Side-chain swaps in a minibinder against a molybdopterin-binding oxidoreductase

The starting design was a 68-residue minibinder, with three helices and a short C-terminal tail, modelled against an oxidoreductase molybdopterin binding protein from Candidatus Bipolaricaulota. All structures and binding outcomes here came from computational prediction, not from measurement.

Target sequence (possibly one domain of the protein): MSFLFPVRLGRRALACHEATGGLPYRAMMPARLPVGQRWVEKPIPYDIGPVPDIALPRFRLRLFGAVGHPGELSWDELLRLPQTTVQADFHCVTGWSVPDLVWEGIPTGAIVDLVRPHPGVTWVIAYGREGYTTNVPYPQFQDAHSLLAHRLNGAPLPPEHGAPLRLVVPSLYAWKSAKYLSALEFLTSFRRGHWEARGYHDVGDPWREERFRS

Starting binder: MKLSEKQEKILEQMQNVIRLSGEEDPEKGEKLLKELDKDYRSASVEERQEVDQKFHQIIAKKTGYSLF

Computed backbone of the complex, before any changes:
Amino acid sequence: MSFLFPVRLGRRALACHEATGGLPYRAMMPARLPVGQRWVEKPIPYDIGPVPDIALPRFRLRLFGAVGHPGELSWDELLRLPQTTVQADFHCVTGWSVPDLVWEGIPTGAIVDLVRPHPGVTWVIAYGREGYTTNVPYPQFQDAHSLLAHRLNGAPLPPEHGAPLRLVVPSLYAWKSAKYLSALEFLTSFRRGHWEARGYHDVGDPWREERFRS
Amino acid sequence: MKLSEKQEKILEQMQNVIRLSGEEDPEKGEKLLKELDKDYRSASVEERQEVDQKFHQIIAKKTGYSLF
Repeated sequence: MSFLFPVRLGRRALACHEATGGLPYRAMMPARLPVGQRWVEKPIPYDIGPVPDIALPRFRLRLFGAVGHPGELSWDELLRLPQTTVQADFHCVTGWSVPDLVWEGIPTGAIVDLVRPHPGVTWVIAYGREGYTTNVPYPQFQDAHSLLAHRLNGAPLPPEHGAPLRLVVPSLYAWKSAKYLSALEFLTSFRRGHWEARGYHDVGDPWREERFRS
Repeated sequence: MKLSEKQEKILEQMQNVIRLSGEEDPEKGEKLLKELDKDYRSASVEERQEVDQKFHQIIAKKTGYSLF
């Protein structure tokens, strides 16, 4: 197998090493490609029917739950928040991974700073189209690489990838990255989303191969 | 369709877990989920990927939600 980190040993890979404070990386999590995954160039297409088409002036992101400052953000208000660029691999629980996707959007930390979640928050529910939900552990939600993306690979987020706005949590399997994001709910309790209620793992860490809840 | 008997069993187990959630029998669902996980882990990576792809196609058509 090639070097533990991707052949692209750019600033991101070096920052990962430096972020550990000089301590050895966990030997059990050294490989770039998680167990049971294969690299592909593009996501495997599935027929999911018509995708949403929302005019941006009508877009709203609702922020609520156990927070100090609940509210709604319009598209223009979202674009005035801090913006970041994240390059990360993307891992689908169905066994394929896409290397080096480039996301642009609002870091989840900016959302946290805005709404000020209560100290006991442990989970965030992301809401997508037509009642889709997924629960995300709060640490992974606020990870430095997690963002609300509106651009992918230098272009506006395509409809099939969740336009106009997608939660992206690169540290977890792809279903945790809710497409067509419409709301975030901060919880001091535990509640499962769509796939988690249907047998998929509550956390979904690819490096632990957390596919099913058992 | 090109799934083996083992893969077809796993695919059926996945669909049954979904139906059990609609029947409001979480204890039976959890027991079946443990059996699913055991059988899934016994399959090769290639067998798992084929089953997951088929399951995803079925459930994406039925629900409009995807695992990606």

The binder's second helix lay along the target's C-terminal stretch, Arg211 to Ser214. Its third helix ran past target Gly36, Arg38, Thr94 and Tyr46, and its tail reached an aromatic-rich region that included target Trp96, Tyr132, Trp175 and Trp195. The first helix touched target Arg198 through Ile18. Each candidate was a single swap made in the best design so far, which I'll call the template.

1. Leu36 to His. In the second helix, Leu36 rested against target Phe212. Once His was in the sequence, predicted affinity was far lower. No reliable bound arrangement emerged, so there were no new contacts to inspect. A polar imidazole was probably a poor substitute for leucine beside a phenyl ring.

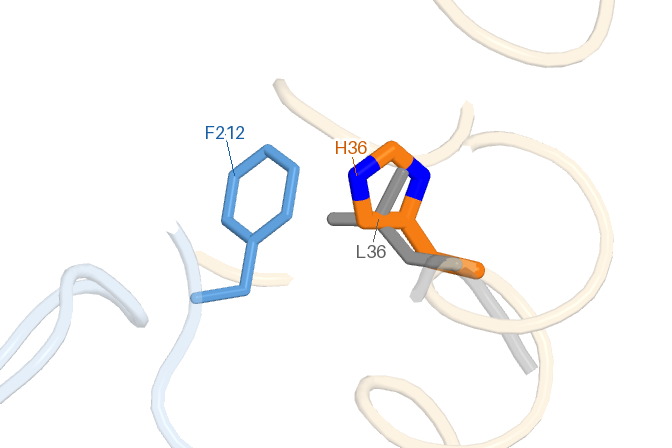
Leu36 to His near target Phe212, with the variant laid onto the template's pose, the old side chain in gray, the new in orange and the target in blue. Throughout, dashed lines are the polar contacts of just the one model drawn; the text follows the consensus of the predictions, so the two can differ.

2. Gln49 to Met. This third-helix glutamine lay against target Arg38. In the prediction, the variant looked like a far better binder, and it became the template. Met49 reached target Gly95 and Trp96, suggesting that a flexible, nonpolar chain suited the surface by the indole. Elsewhere, binder Arg41 settled against target Glu209, while binder Glu30 lost its salt bridge to Arg213.

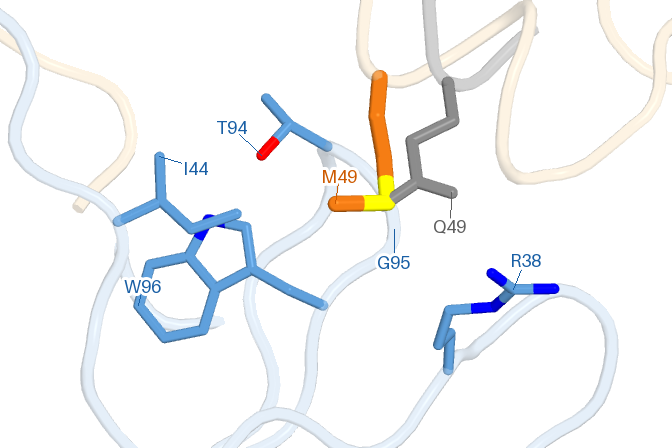
Gln49 to Met, with target Arg38, Gly95 and Trp96.

3. Arg41 to Gly. From the second helix, Arg41 held target Glu209 through a salt bridge, packing and a hydrogen bond to its backbone. Think of this swap as a predicted downgrade to binding. Glycine made no lasting contact with the target. Losing the grip on Glu209 was the likely cost, though glycine may also have loosened the helix.

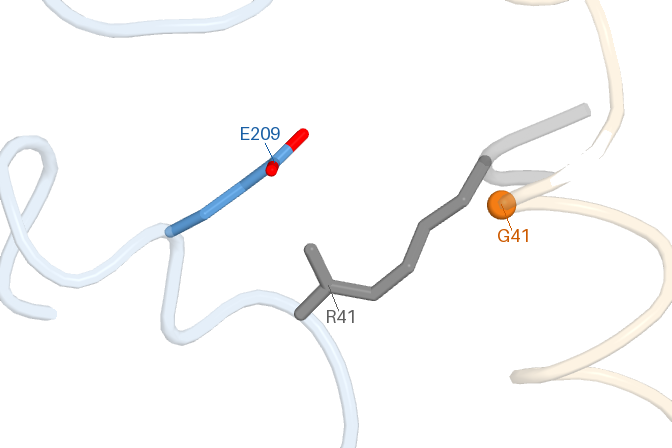
Arg41 to Gly, beside target Glu209.

4. Leu33 to His. Also in the second helix, Leu33 touched target Gly199 and Arg213. With His in place, modelled binding was far weaker than the template's. The complex could not be placed with confidence, so I can only infer that a rigid, polar ring fitted badly where an aliphatic chain had been.

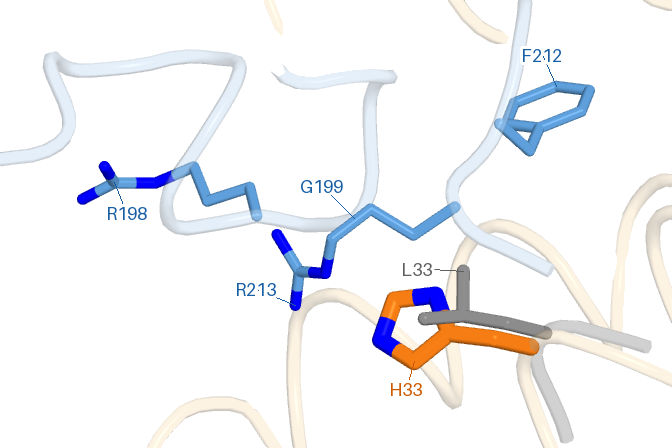
Leu33 to His, among target Arg198, Gly199, Phe212 and Arg213.

5. Tyr40 to Asp. This second-helix tyrosine leaned on target Arg211 and Phe212. If the swap was made, the prediction said, the binder would bind far worse. Asp40 formed a salt bridge with Arg211 and still touched Phe212, but binder Asp37 lost its hydrogen bond to target Ser214. The new charge pair apparently could not replace the broad surface of an aromatic ring.

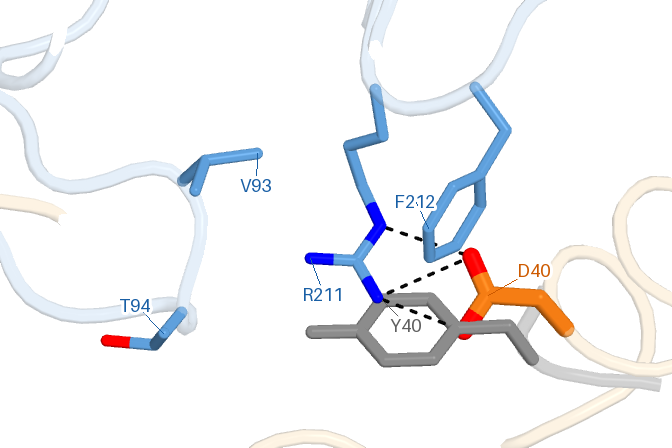
Tyr40 to Asp, with target Val93, Thr94, Arg211 and Phe212.

6. Phe68 to Asp. In the template, the binder's C-terminal residue contacted target Pro43, Tyr46, Phe90, Trp96 and His161. For this variant, binding was expected to be stronger, and the swap was carried forward alongside Met49. Asp68 sat against target Pro45, Tyr46 and Trp96 and formed a salt bridge with Lys179. It also hydrogen-bonded to the Tyr46 backbone and, through its own backbone, to target Arg166. Despite its aromatic lining, this site offered polar partners, which a carboxylate probably used better than a phenyl ring could.

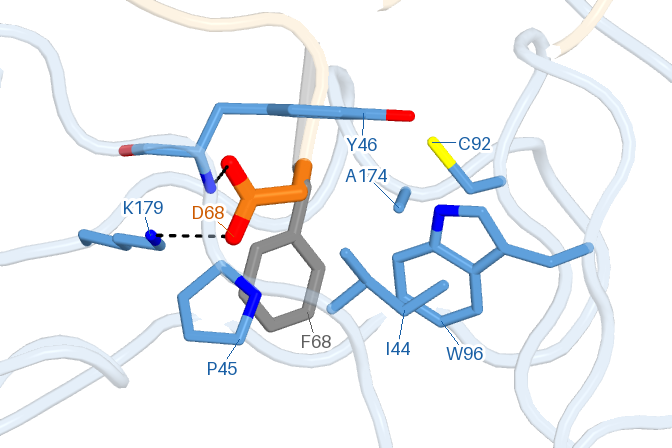
Phe68 to Asp, with target Pro45, Tyr46, Trp96 and Lys179.

7. Leu33 to Phe. The binder's leucine still lay against target Gly199 and Arg213. Once Phe replaced it, computed affinity dropped sharply. The ring kept both partners, but some packing disappeared elsewhere, including that of binder Asp37 against target Ser214. Together with the histidine result, this hinted that leucine's shape mattered and that hydrophobicity alone was not enough.

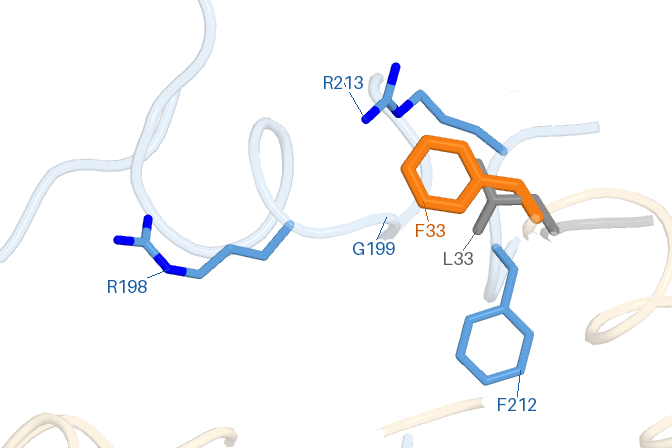
Leu33 to Phe, among target Arg198, Gly199, Phe212 and Arg213.

8. Met49 to Glu. In this template, the methionine touched target Arg38 as well as Gly95 and Trp96. The modelled variant looked like a much worse binder. Glu49 made a salt bridge with Arg38 but left Gly95 and Trp96, and binder Glu46 lost its own bridge to that arginine. The design seemed to have traded one ion pair for another while giving up useful nonpolar contact.

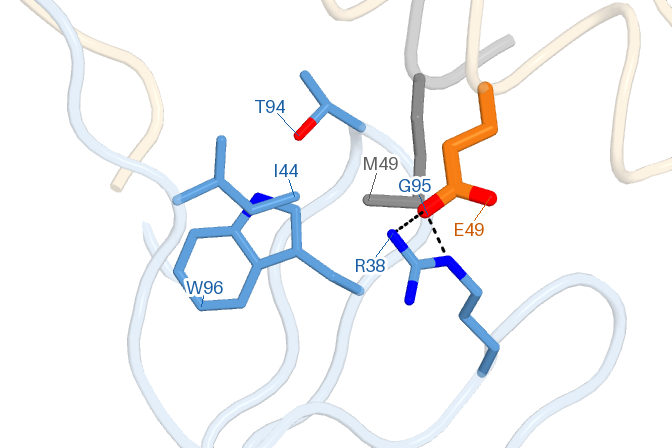
Met49 to Glu, with target Arg38, Gly95 and Trp96.

9. Leu67 to Val. This tail leucine nestled among target Val93, Thr94, Trp175, Trp195 and Tyr200, with a backbone-to-backbone hydrogen bond to Trp175. Think of the swap as a large downgrade in predicted binding. Val67 touched only target Tyr132 and Trp195, the hydrogen bond was gone, and contacts shifted along the binder's third helix. The shorter, beta-branched chain probably could not fill the pocket while keeping the backbone in register.

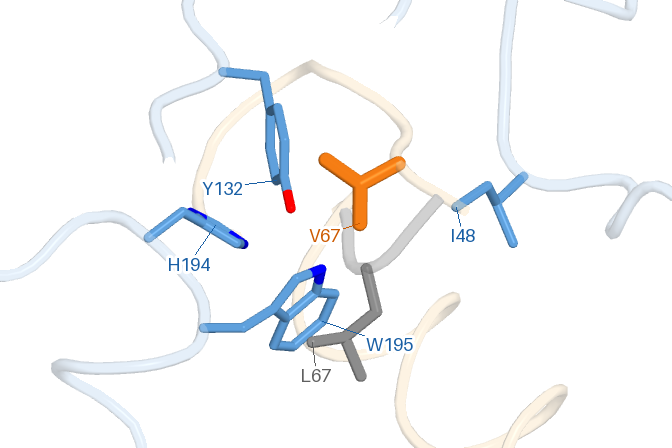
Leu67 to Val, with the old binder laid onto the new pose near target Tyr132, His194 and Trp195.

10. Tyr65 to His. In the tail, Tyr65 lay against target Glu130, Gly131, Tyr132 and His194, and hydrogen-bonded to the backbones of Glu130 and Gly131. With His in place, computed binding was stronger, making this candidate the template. His65 kept the same neighbours without those hydrogen bonds. A smaller ring may have fitted more comfortably, but the contacts did not explain the gain.

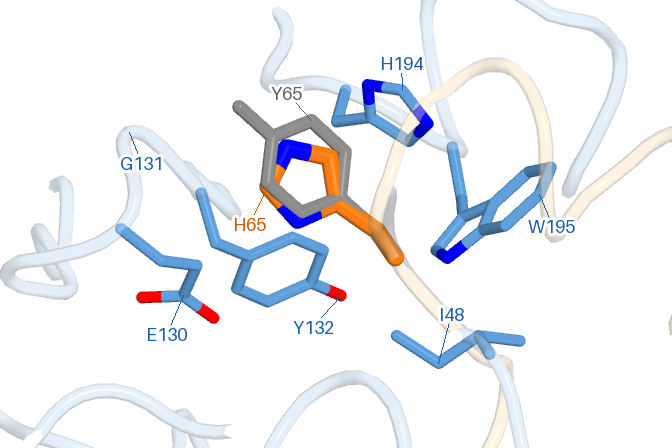
Tyr65 to His, with target Glu130, Gly131, Tyr132 and His194.

11. His65 to Arg. This swap replaced the new histidine beside target Glu130, Gly131, Tyr132 and His194. If it was made, the binder was predicted to bind far worse. Arg65 restored the hydrogen bonds tyrosine had made and reached target Trp195, while binder Thr63 stopped packing against His194. Those bonds thus seemed less important than having a compact side chain here.

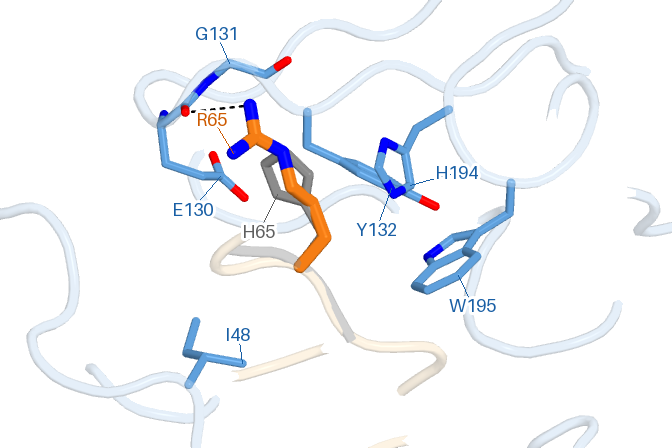
His65 to Arg, with target Glu130, Gly131, Tyr132, His194 and Trp195.

12. Asp68 to Gln. The terminal aspartate engaged target Pro45, Tyr46, Trp96, Arg166 and Lys179. For the Gln variant, expected binding was far weaker than the template's. Gln68 still touched Tyr46 and Trp96 and kept the bond to Arg166, but lost the Lys179 salt bridge, the Tyr46 backbone bond and the Pro45 contact. That supported the idea that this site favored a short, negatively charged side chain.

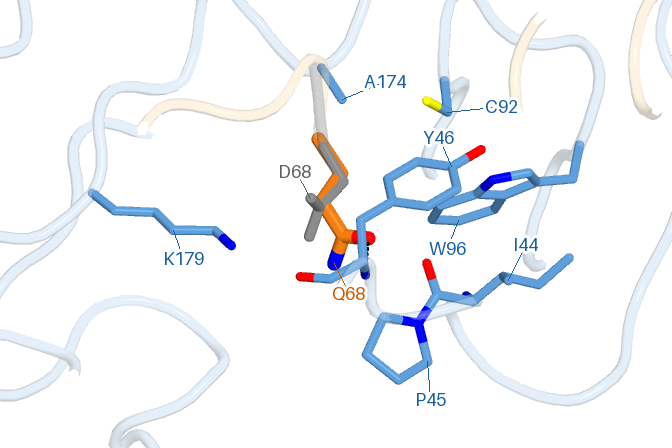
Asp68 to Gln, with target Pro45, Tyr46, Trp96 and Lys179.

13. Leu67 to Ser. The leucine still occupied the pocket formed by target Val93, Thr94, Trp175, Trp195 and Tyr200. Once Ser was in the sequence, modelled affinity was much lower. Like valine, serine ended up against target Tyr132 and Trp195, without the backbone bond to Trp175. It hydrogen-bonded to Trp195, but that presumably did little to offset the vacated pocket.

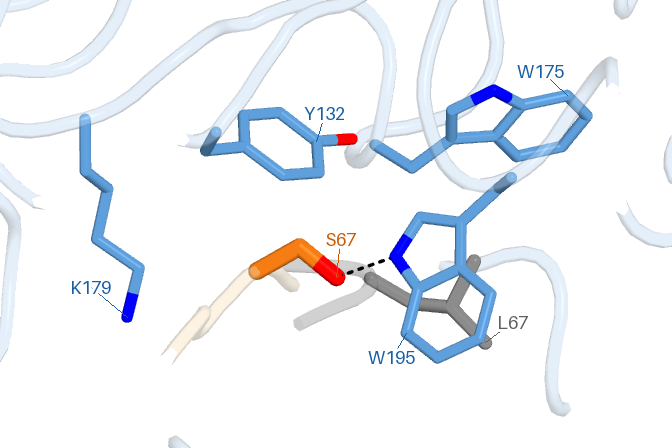
Leu67 to Ser, with the old binder laid onto the new pose near target Tyr132, Trp175, Lys179 and Trp195.

14. Ser66 to Asp. This tail serine touched target Tyr46 and Ile48, and its backbone hydrogen-bonded to Trp195. The variant looked like a far worse binder in the prediction. Asp66 kept Ile48 and the backbone bond and gained a salt bridge with target Lys179, but lost Tyr46. Since binder Asp68 already paired with that lysine, crowding in more negative charge may have been costly.

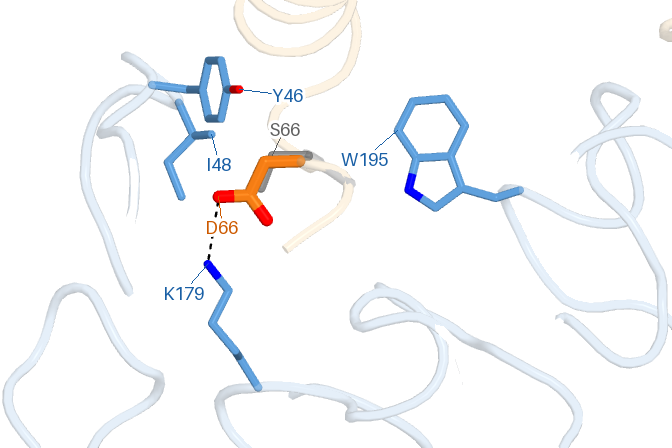
Ser66 to Asp, with target Tyr46, Ile48, Lys179 and Trp195.

15. Asp37 to Pro. In the second helix, Asp37 contacted target Phe212 and Ser214, hydrogen-bonding to the latter. Think of this one as a major downgrade in computed binding. Pro37 kept both neighbours but lost the hydrogen bond, and binder Lys34 and Arg41 lost contacts with target Ser214 and Glu209, respectively. Proline lacks a backbone NH, and losses a turn away on either side suggested a disturbed helix.

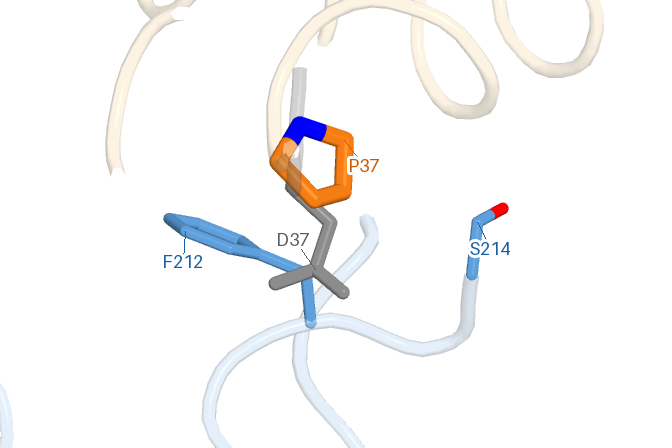
Asp37 to Pro, beside target Phe212 and Ser214.

The best design overall was candidate 10, which combined Gln49 to Met, Phe68 to Asp and Tyr65 to His. It was predicted to bind far better than the starting design, with a confidently modelled interface.

Final binder: MKLSEKQEKILEQMQNVIRLSGEEDPEKGEKLLKELDKDYRSASVEERMEVDQKFHQIIAKKTGHSLD

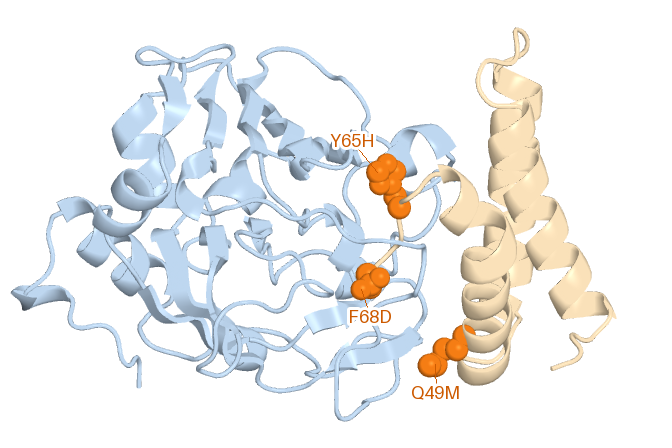
The final complex, with the target in pale blue, the binder in pale orange, and binder Met49, His65 and Asp68 as orange spheres.

For this target, the predictions favored a closely fitted binder tail: leucine at 67 in the pocket by target Trp175 and Trp195, aspartate at 68 facing Lys179, a compact histidine at 65, and a neutral serine at 66. On the binder's third helix, they favored nonpolar methionine at 49, against target Gly95 and Trp96. On the second, they favored keeping Leu33, Leu36 and Tyr40 for packing along the target's C-terminal stretch, with Asp37 bonded to target Ser214 and Arg41 paired with target Glu209.

They disfavored rings in place of the second-helix leucines, glycine at 41, proline at 37, smaller side chains at 67, arginine at 65 and glutamine at 68. They also argued against adding an acid just because a target cation was nearby: at binder positions 40, 49 and 66, the salt bridge formed and predicted binding still fell steeply.